# A nanobody against the helix-and-strand face of phosphoheptose isomerase

The nanobody covered a patch of phosphoheptose isomerase where a helix lay beside a short strand. The helix offered small and hydrophobic side chains followed by a run of acidic ones, while the strand offered exposed backbone, with a mix of charges just before it. Every structure and outcome here came from computation, and no binding was measured.

Target sequence: MCRFTTINIMNNIFLIEKAIKESAEIKLKILENQAALSLIDIIAEEIASALKNGKKVLFCGNGGSAADAQHLAAELSGRFYFDREPLSAEALHVNTSFLTAVANDYSYSEVFSRLVKANGREGDVLVAISCSGNSLNILKAIETANNLKIITVGLAGQTGGKMRDACKYIIQVPSTDTPRIQESHILIGHIICEIIEKSMSKKP

Starting nanobody sequence: EVQLVESGGGLVQAGGSLGLSCSASGLSSRIVLVGWYRQAPGKQREFVARITTKGRTKYADTVKGRFTISRDNAKNTVYLQMNSLKPEDTAVYYCSSLQSGNKLYWGQGTLVTVSS

Numbering runs sequentially along each chain, without an antibody numbering scheme. At each step a script made substitutions in the best nanobody so far, called the template, and the variant was compared with it.

## The CDR loops across the helix and strand

Step 1, Leu98→Tyr in CDR3, ranked far worse. Leucine had packed against Ala35, Ser38 and Leu39 of the target helix, whereas the tyrosine variant could not be placed reliably. A long, rigid ring with a polar tip was probably a poor match for this close-fitting spot.

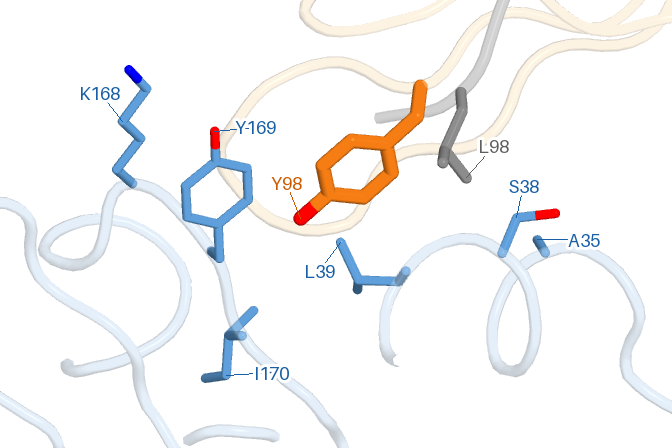
Leu98→Tyr is shown near target Ala35, Ser38 and Leu39, with the old side chain gray, the new one orange and target residues blue. Dashes in these pictures mark polar contacts in a single prediction; a bond that most other predictions lack is treated as absent in the text.

Step 2 made Arg56→Lys in CDR2, and the modelled interaction got weaker. Arginine had formed a salt bridge with target Glu46 and a hydrogen bond with target Ser49. With lysine, the docking became uncertain despite the conserved charge, suggesting that the reach and broad hydrogen-bonding head of arginine mattered.

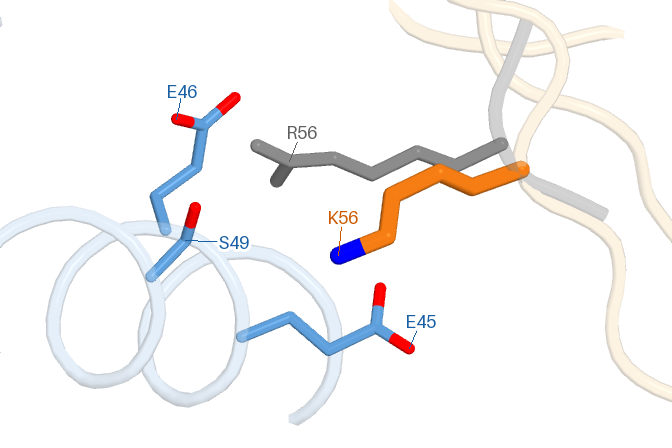
Arg56→Lys is shown with target Glu45, Glu46 and Ser49.

Step 3 combined Val32→Phe and Leu33→Gly in CDR1 and ranked about the same, leaving the template unchanged. Valine had packed on target Ile42 and Tyr169; phenylalanine kept Tyr169 and met Leu39 and Lys168 instead of Ile42. Glycine gave up the leucine's contact with Ile42, against which nanobody Arg50 now packed. Nanobody Arg30 gained a hydrogen bond to the backbone of target Cys167, while nanobody Ser100 lost one to target Ile170. The effects of the two substitutions could not be separated.

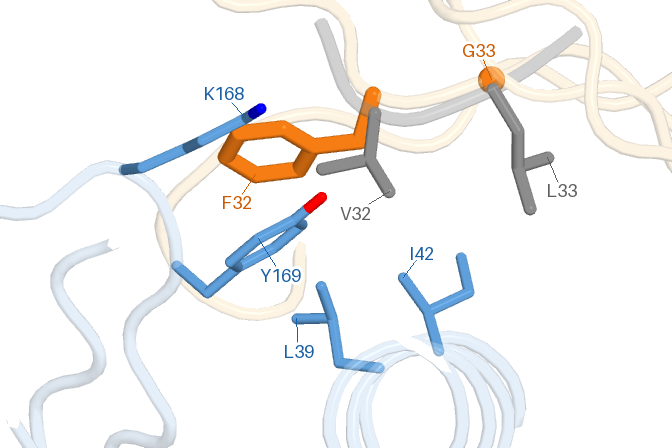
Val32→Phe and Leu33→Gly are shown with target Leu39, Ile42, Lys168 and Tyr169.

Step 4, Arg30→Leu in CDR1, was inferior by the score. Arginine had made a salt bridge with target Asp165 and a hydrogen bond to the backbone of target Arg164, despite lying near that residue's positive charge. Leucine could supply neither bond, which may explain why no dependable arrangement emerged.

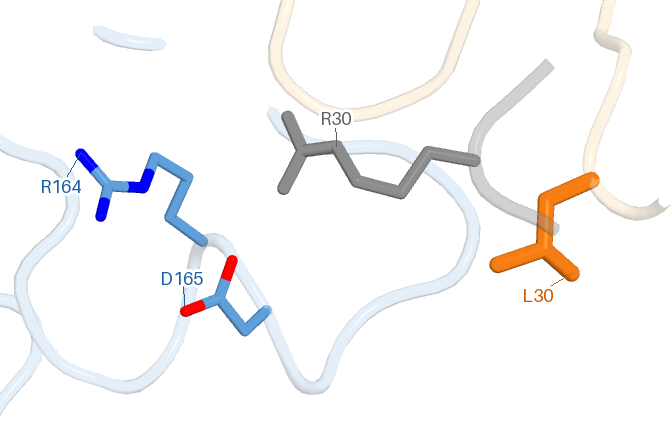
Arg30→Leu is shown with target Arg164 and Asp165.

In step 5, Gly101→Thr in CDR3 left the ranking essentially level and was not kept. Glycine had formed a backbone-to-backbone hydrogen bond with target Ile170, whereas threonine packed on target Arg164. Nanobody Ser100 switched to bonding Ile170 through its own backbone, and nanobody Arg56 gained packing on target Glu45. Nanobody Asn102, however, lost its contacts with target Ala36 and Gln172. The gains and losses apparently balanced.

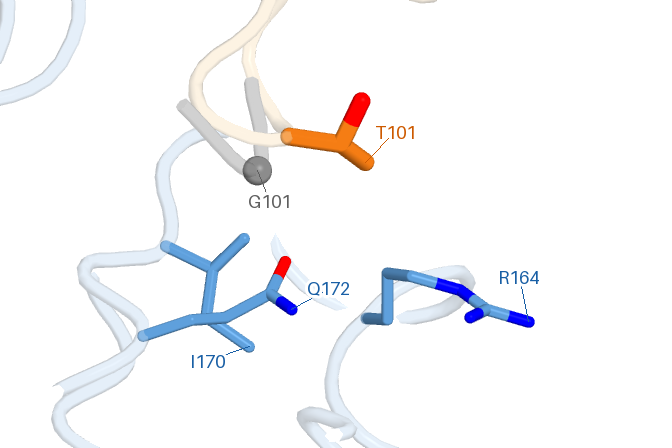
Gly101→Thr is shown with target Arg164, Ile170 and Gln172.

## CDR2 among the charges and CDR3 along the strand

Step 6, Lys54→Leu in CDR2, ranked better and became the template. Lysine had formed a salt bridge with target Glu46 but also sat close to the positive target Lys168. Leucine only grazed target Glu46, Ile151 and Tyr169. With so little new packing, relief from charge repulsion was the likelier explanation, and it seemed to outweigh the lost salt bridge.

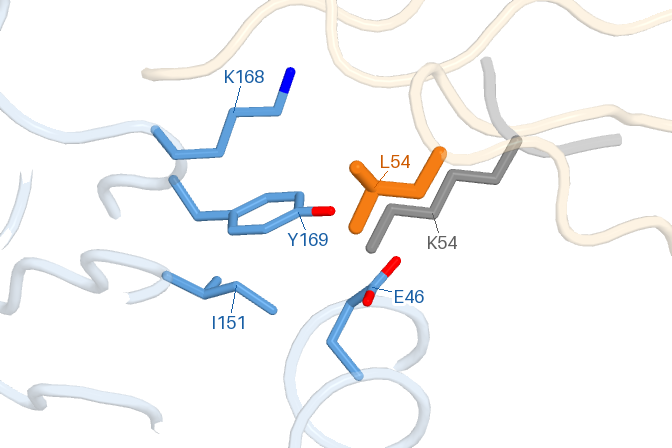
Lys54→Leu is shown with target Glu46, Ile151, Lys168 and Tyr169.

Step 7 paired Leu98→Thr with Gly101→Leu in CDR3, and the modelled interaction got far weaker. The original residues had packed on target Ala35, Ser38 and Leu39 and bonded to the backbone of target Ile170, respectively. The variant had no trustworthy placement. Threonine offered less hydrophobic surface and leucine may have disturbed the loop, but neither could be blamed alone.

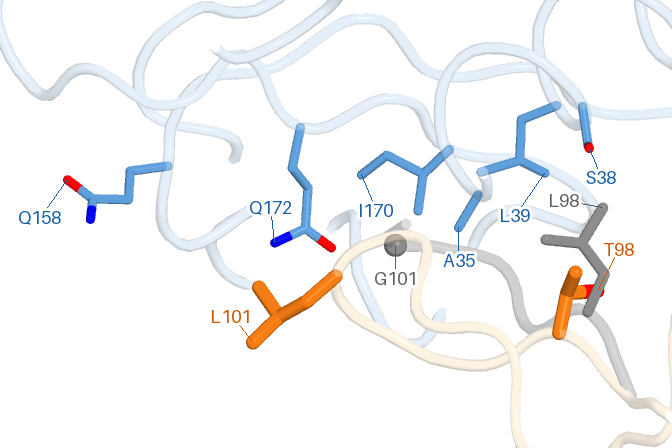
Leu98→Thr and Gly101→Leu are laid onto the earlier design's pose, with target residues including Ala35, Leu39 and Ile170.

Step 8, Asn102→Thr in CDR3, ranked worse. Asparagine had packed on target Ala36 and hydrogen-bonded to the backbone of target Gln172. Threonine kept Ala36 and added target Leu39 but lost the bond. Its shorter reach probably cost more than the extra packing returned.

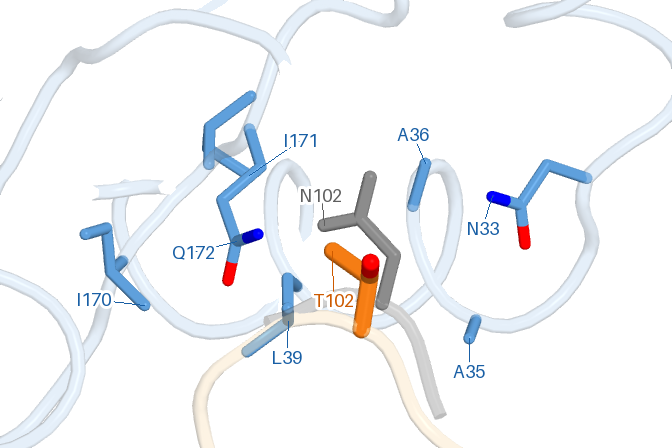
Asn102→Thr is shown with target residues including Ala36, Leu39 and Gln172.

With Leu54→Gly in step 9, the ranking hardly moved, and leucine stayed. Its light contacts with target Glu46, Ile151 and Tyr169 disappeared, as did a hydrogen bond from nanobody Thr53 to target Lys168. Nanobody Tyr37 and Trp106 picked up packing on target Gln34. That glycine did about as well supported the idea that removing the lysine had mattered more than adding leucine.

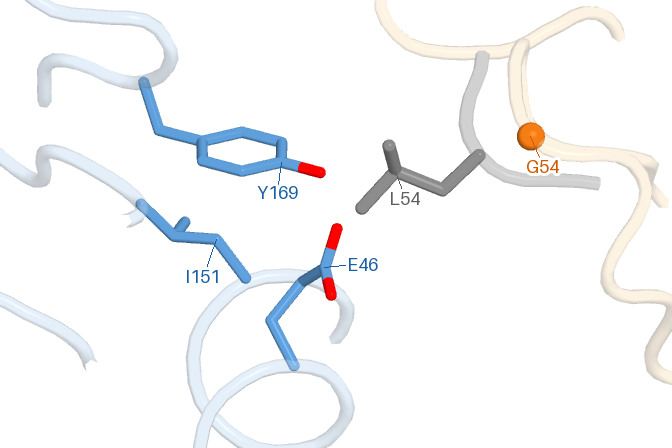
Leu54→Gly is shown with target Glu46, Ile151 and Tyr169.

Step 10 brought together Leu33→Ile in CDR1 and Arg50→Ile in CDR2, and was far inferior by the score. In the template, Leu33 had packed on target Ile42 and Arg50 had formed a salt bridge with target Glu45. The variant yielded no convincing complex. Replacing a positive charge with a hydrophobic group beside the acidic helix was a plausible cause, although branching at position 33 could also have contributed.

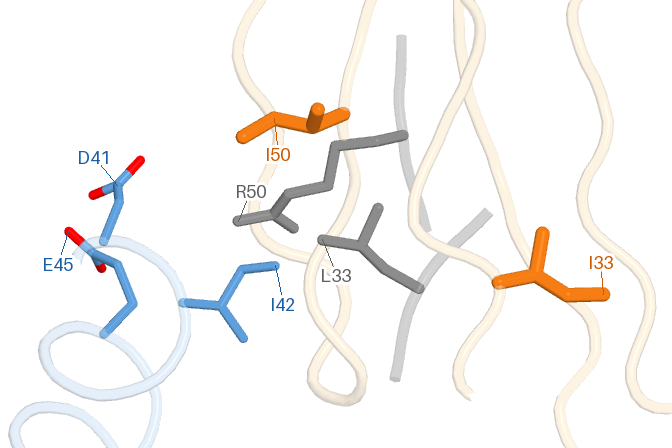
Leu33→Ile and Arg50→Ile are shown with target Asp41, Ile42 and Glu45.

Step 11, Gly101→Ala, weakened the modelled interaction. Like threonine earlier, alanine traded the backbone bond with target Ile170 for packing on target Arg164, and nanobody Arg56 gained contact with target Glu45. This time nanobody Ser100 lost its bond to Ile170 without forming a replacement. That difference may explain the result; size alone could not, since the larger threonine had been tolerated.

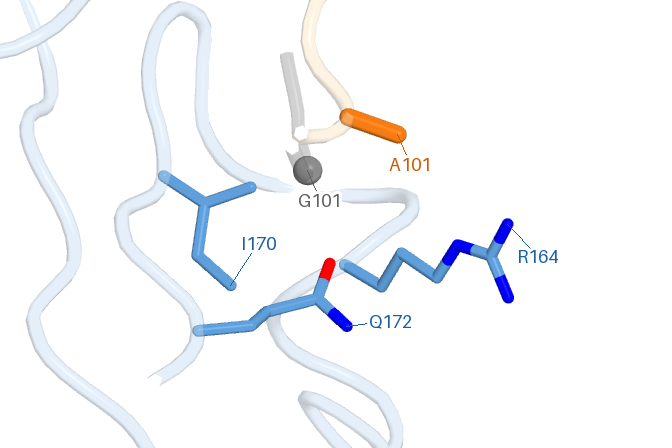
Gly101→Ala is shown with target Arg164, Ile170 and Gln172.

## CDR1 and CDR3 at the rim and center of the patch

Step 12, Ile31→Ala in CDR1, was on a par with the template and was not adopted. Both side chains merely brushed target Lys168, so the isoleucine's bulk seemed to contribute little.

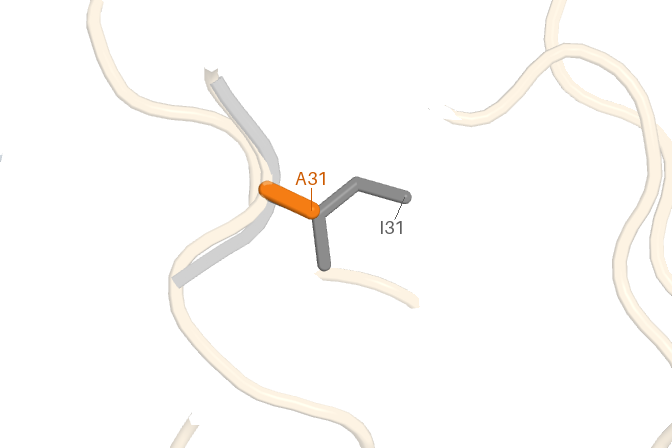
Ile31→Ala is shown, with no target residue close enough to be drawn.

Lys103→Arg in CDR3, step 13, also ranked about the same and was set aside. Lysine had skimmed target Ala35, and arginine added only a glancing contact with target Gln172. Neither had an acidic partner to reward its charge.

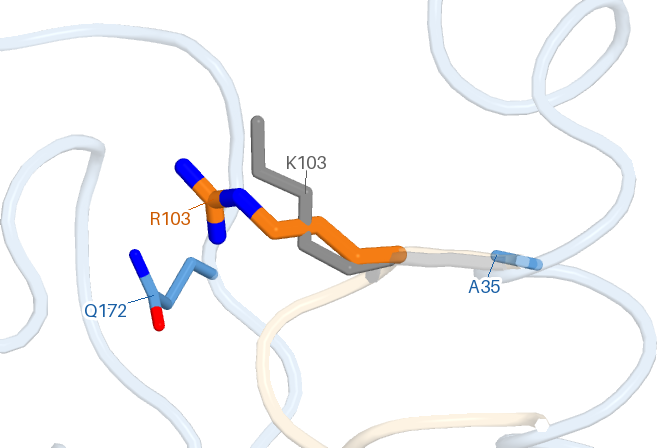
Lys103→Arg is shown with target Ala35 and Gln172.

In step 14, Leu98→Ile made no clear difference to the ranking, so leucine remained. Isoleucine preserved the packing on target Ala35 and Leu39 while losing Ser38. Together with the tyrosine result, this suggested that a medium-sized aliphatic side chain mattered more than its exact branching.

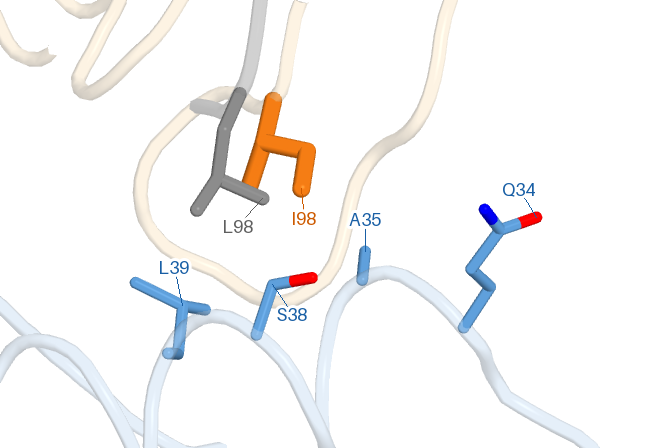
Leu98→Ile is shown with target Gln34, Ala35, Ser38 and Leu39.

Step 15, Leu33→Ala, ranked far better and became the template. Leucine had packed on target Ile42, which alanine scarcely reached. Meanwhile nanobody Arg50 regained a salt bridge with target Asp41 that had been present in the starting design. The smaller side chain may have relieved crowding and let Arg50 settle against the acidic helix, although the contacts alone did not explain so large a gain. Glycine here had brought no net benefit in step 3, but it had come with a bulkier neighbor at position 32.

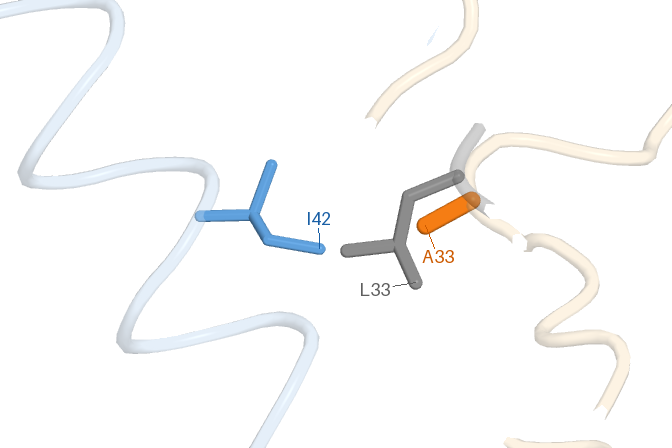
Leu33→Ala is shown with target Ile42.

Step 16, Lys103→Phe, was level by the score and was not carried forward. Phenylalanine, like lysine, made only marginal contact with target Ala35, though nanobody Asn102 gained a backbone hydrogen bond to target Asn33. Tolerance of both charged and aromatic side chains suggested that position 103 lay at the periphery.

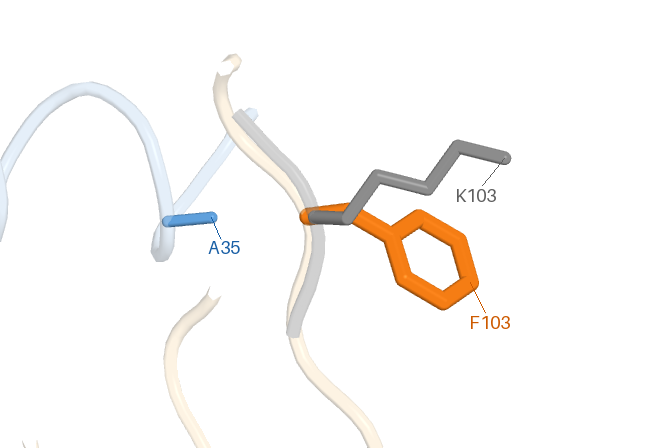
Lys103→Phe is shown with target Ala35.

Step 17 joined Ser100→Asn with Asn102→Gln in CDR3; the modelled interaction got stronger, and both were kept. Serine had hydrogen-bonded to the backbone of target Ile170. Asparagine bonded to the backbones of both Lys168 and Ile170 and packed on Tyr169 and Ile170. At position 102, glutamine retained the packing on target Ala36 and Gln172 and the bond to the Gln172 backbone, while also reaching target Leu39.

Elsewhere, nanobody Val32, Leu54 and Arg56 gained packing on target Leu39, Tyr169 and Glu46, respectively. Nanobody Arg30 lost packing on target Arg164, and nanobody Gly101 lost its bond to target Ile170. Amide side chains suit exposed backbone because they can both donate and accept hydrogen bonds, but neither substitution could be credited separately.

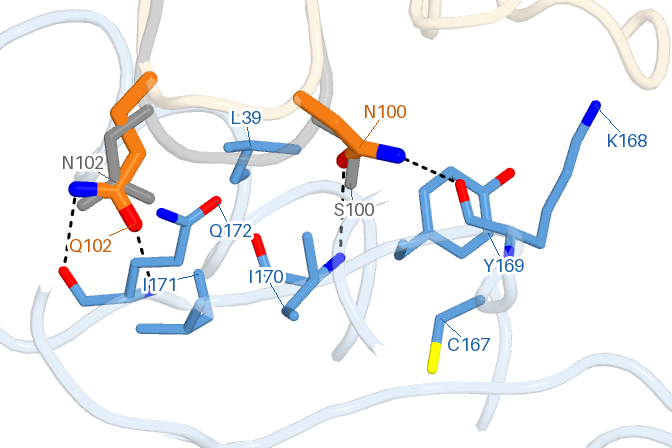
Ser100→Asn and Asn102→Gln are shown with target Leu39 and the stretch from Cys167 to Gln172.

## The interface as a whole

The best design carried Leu33→Ala, Lys54→Leu, Ser100→Asn and Asn102→Gln. It ranked far better than the starting nanobody, and its interface was predicted with confidence.

Final nanobody sequence: EVQLVESGGGLVQAGGSLGLSCSASGLSSRIVAVGWYRQAPGKQREFVARITTLGRTKYADTVKGRFTISRDNAKNTVYLQMNSLKPEDTAVYYCSSLQNGQKLYWGQGTLVTVSS

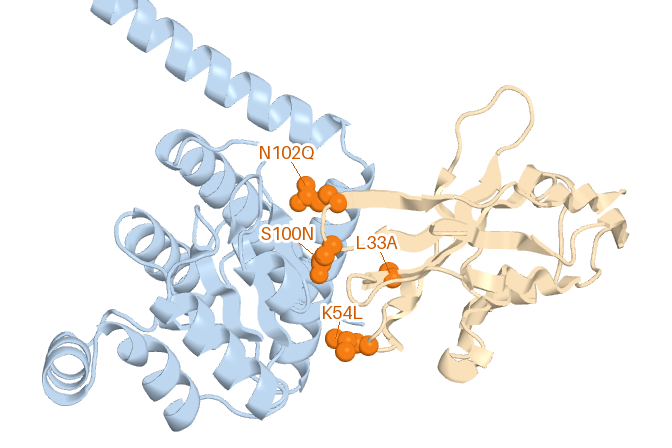
The whole final complex is shown with the target pale blue, the nanobody pale orange and the side chains that differ from the start as orange spheres.

The predictions favored positive nanobody side chains facing the target's acids: Arg50 and Lys58 at Asp41 and Glu45, Arg56 at Glu46 and Ser49, and Arg30 at Asp165. Of these, only Arg30 and Arg56 were tested alone, and even lysine was an inferior replacement for Arg56. Nanobody position 54, near target Lys168, did better uncharged.

The modelled hydrophobic contact rested on leucine or isoleucine at nanobody position 98, against target Ala35 and Leu39, with nanobody Val32 and Leu104 also packing on the target. Position 33, facing target Ile42, favored the small alanine. Along the target backbone from Lys168 to Gln172, the preferred combination was nanobody Asn100 and Gln102, with no tested replacement improving on Gly101 between them. Nanobody positions 31 and 103 were indifferent to the substitutions tried.

In the nanobody, the predictions argued against tyrosine at 98, lysine at 54, alanine at 101, threonine at 102, and giving up the arginines that met the target's acidic side chains.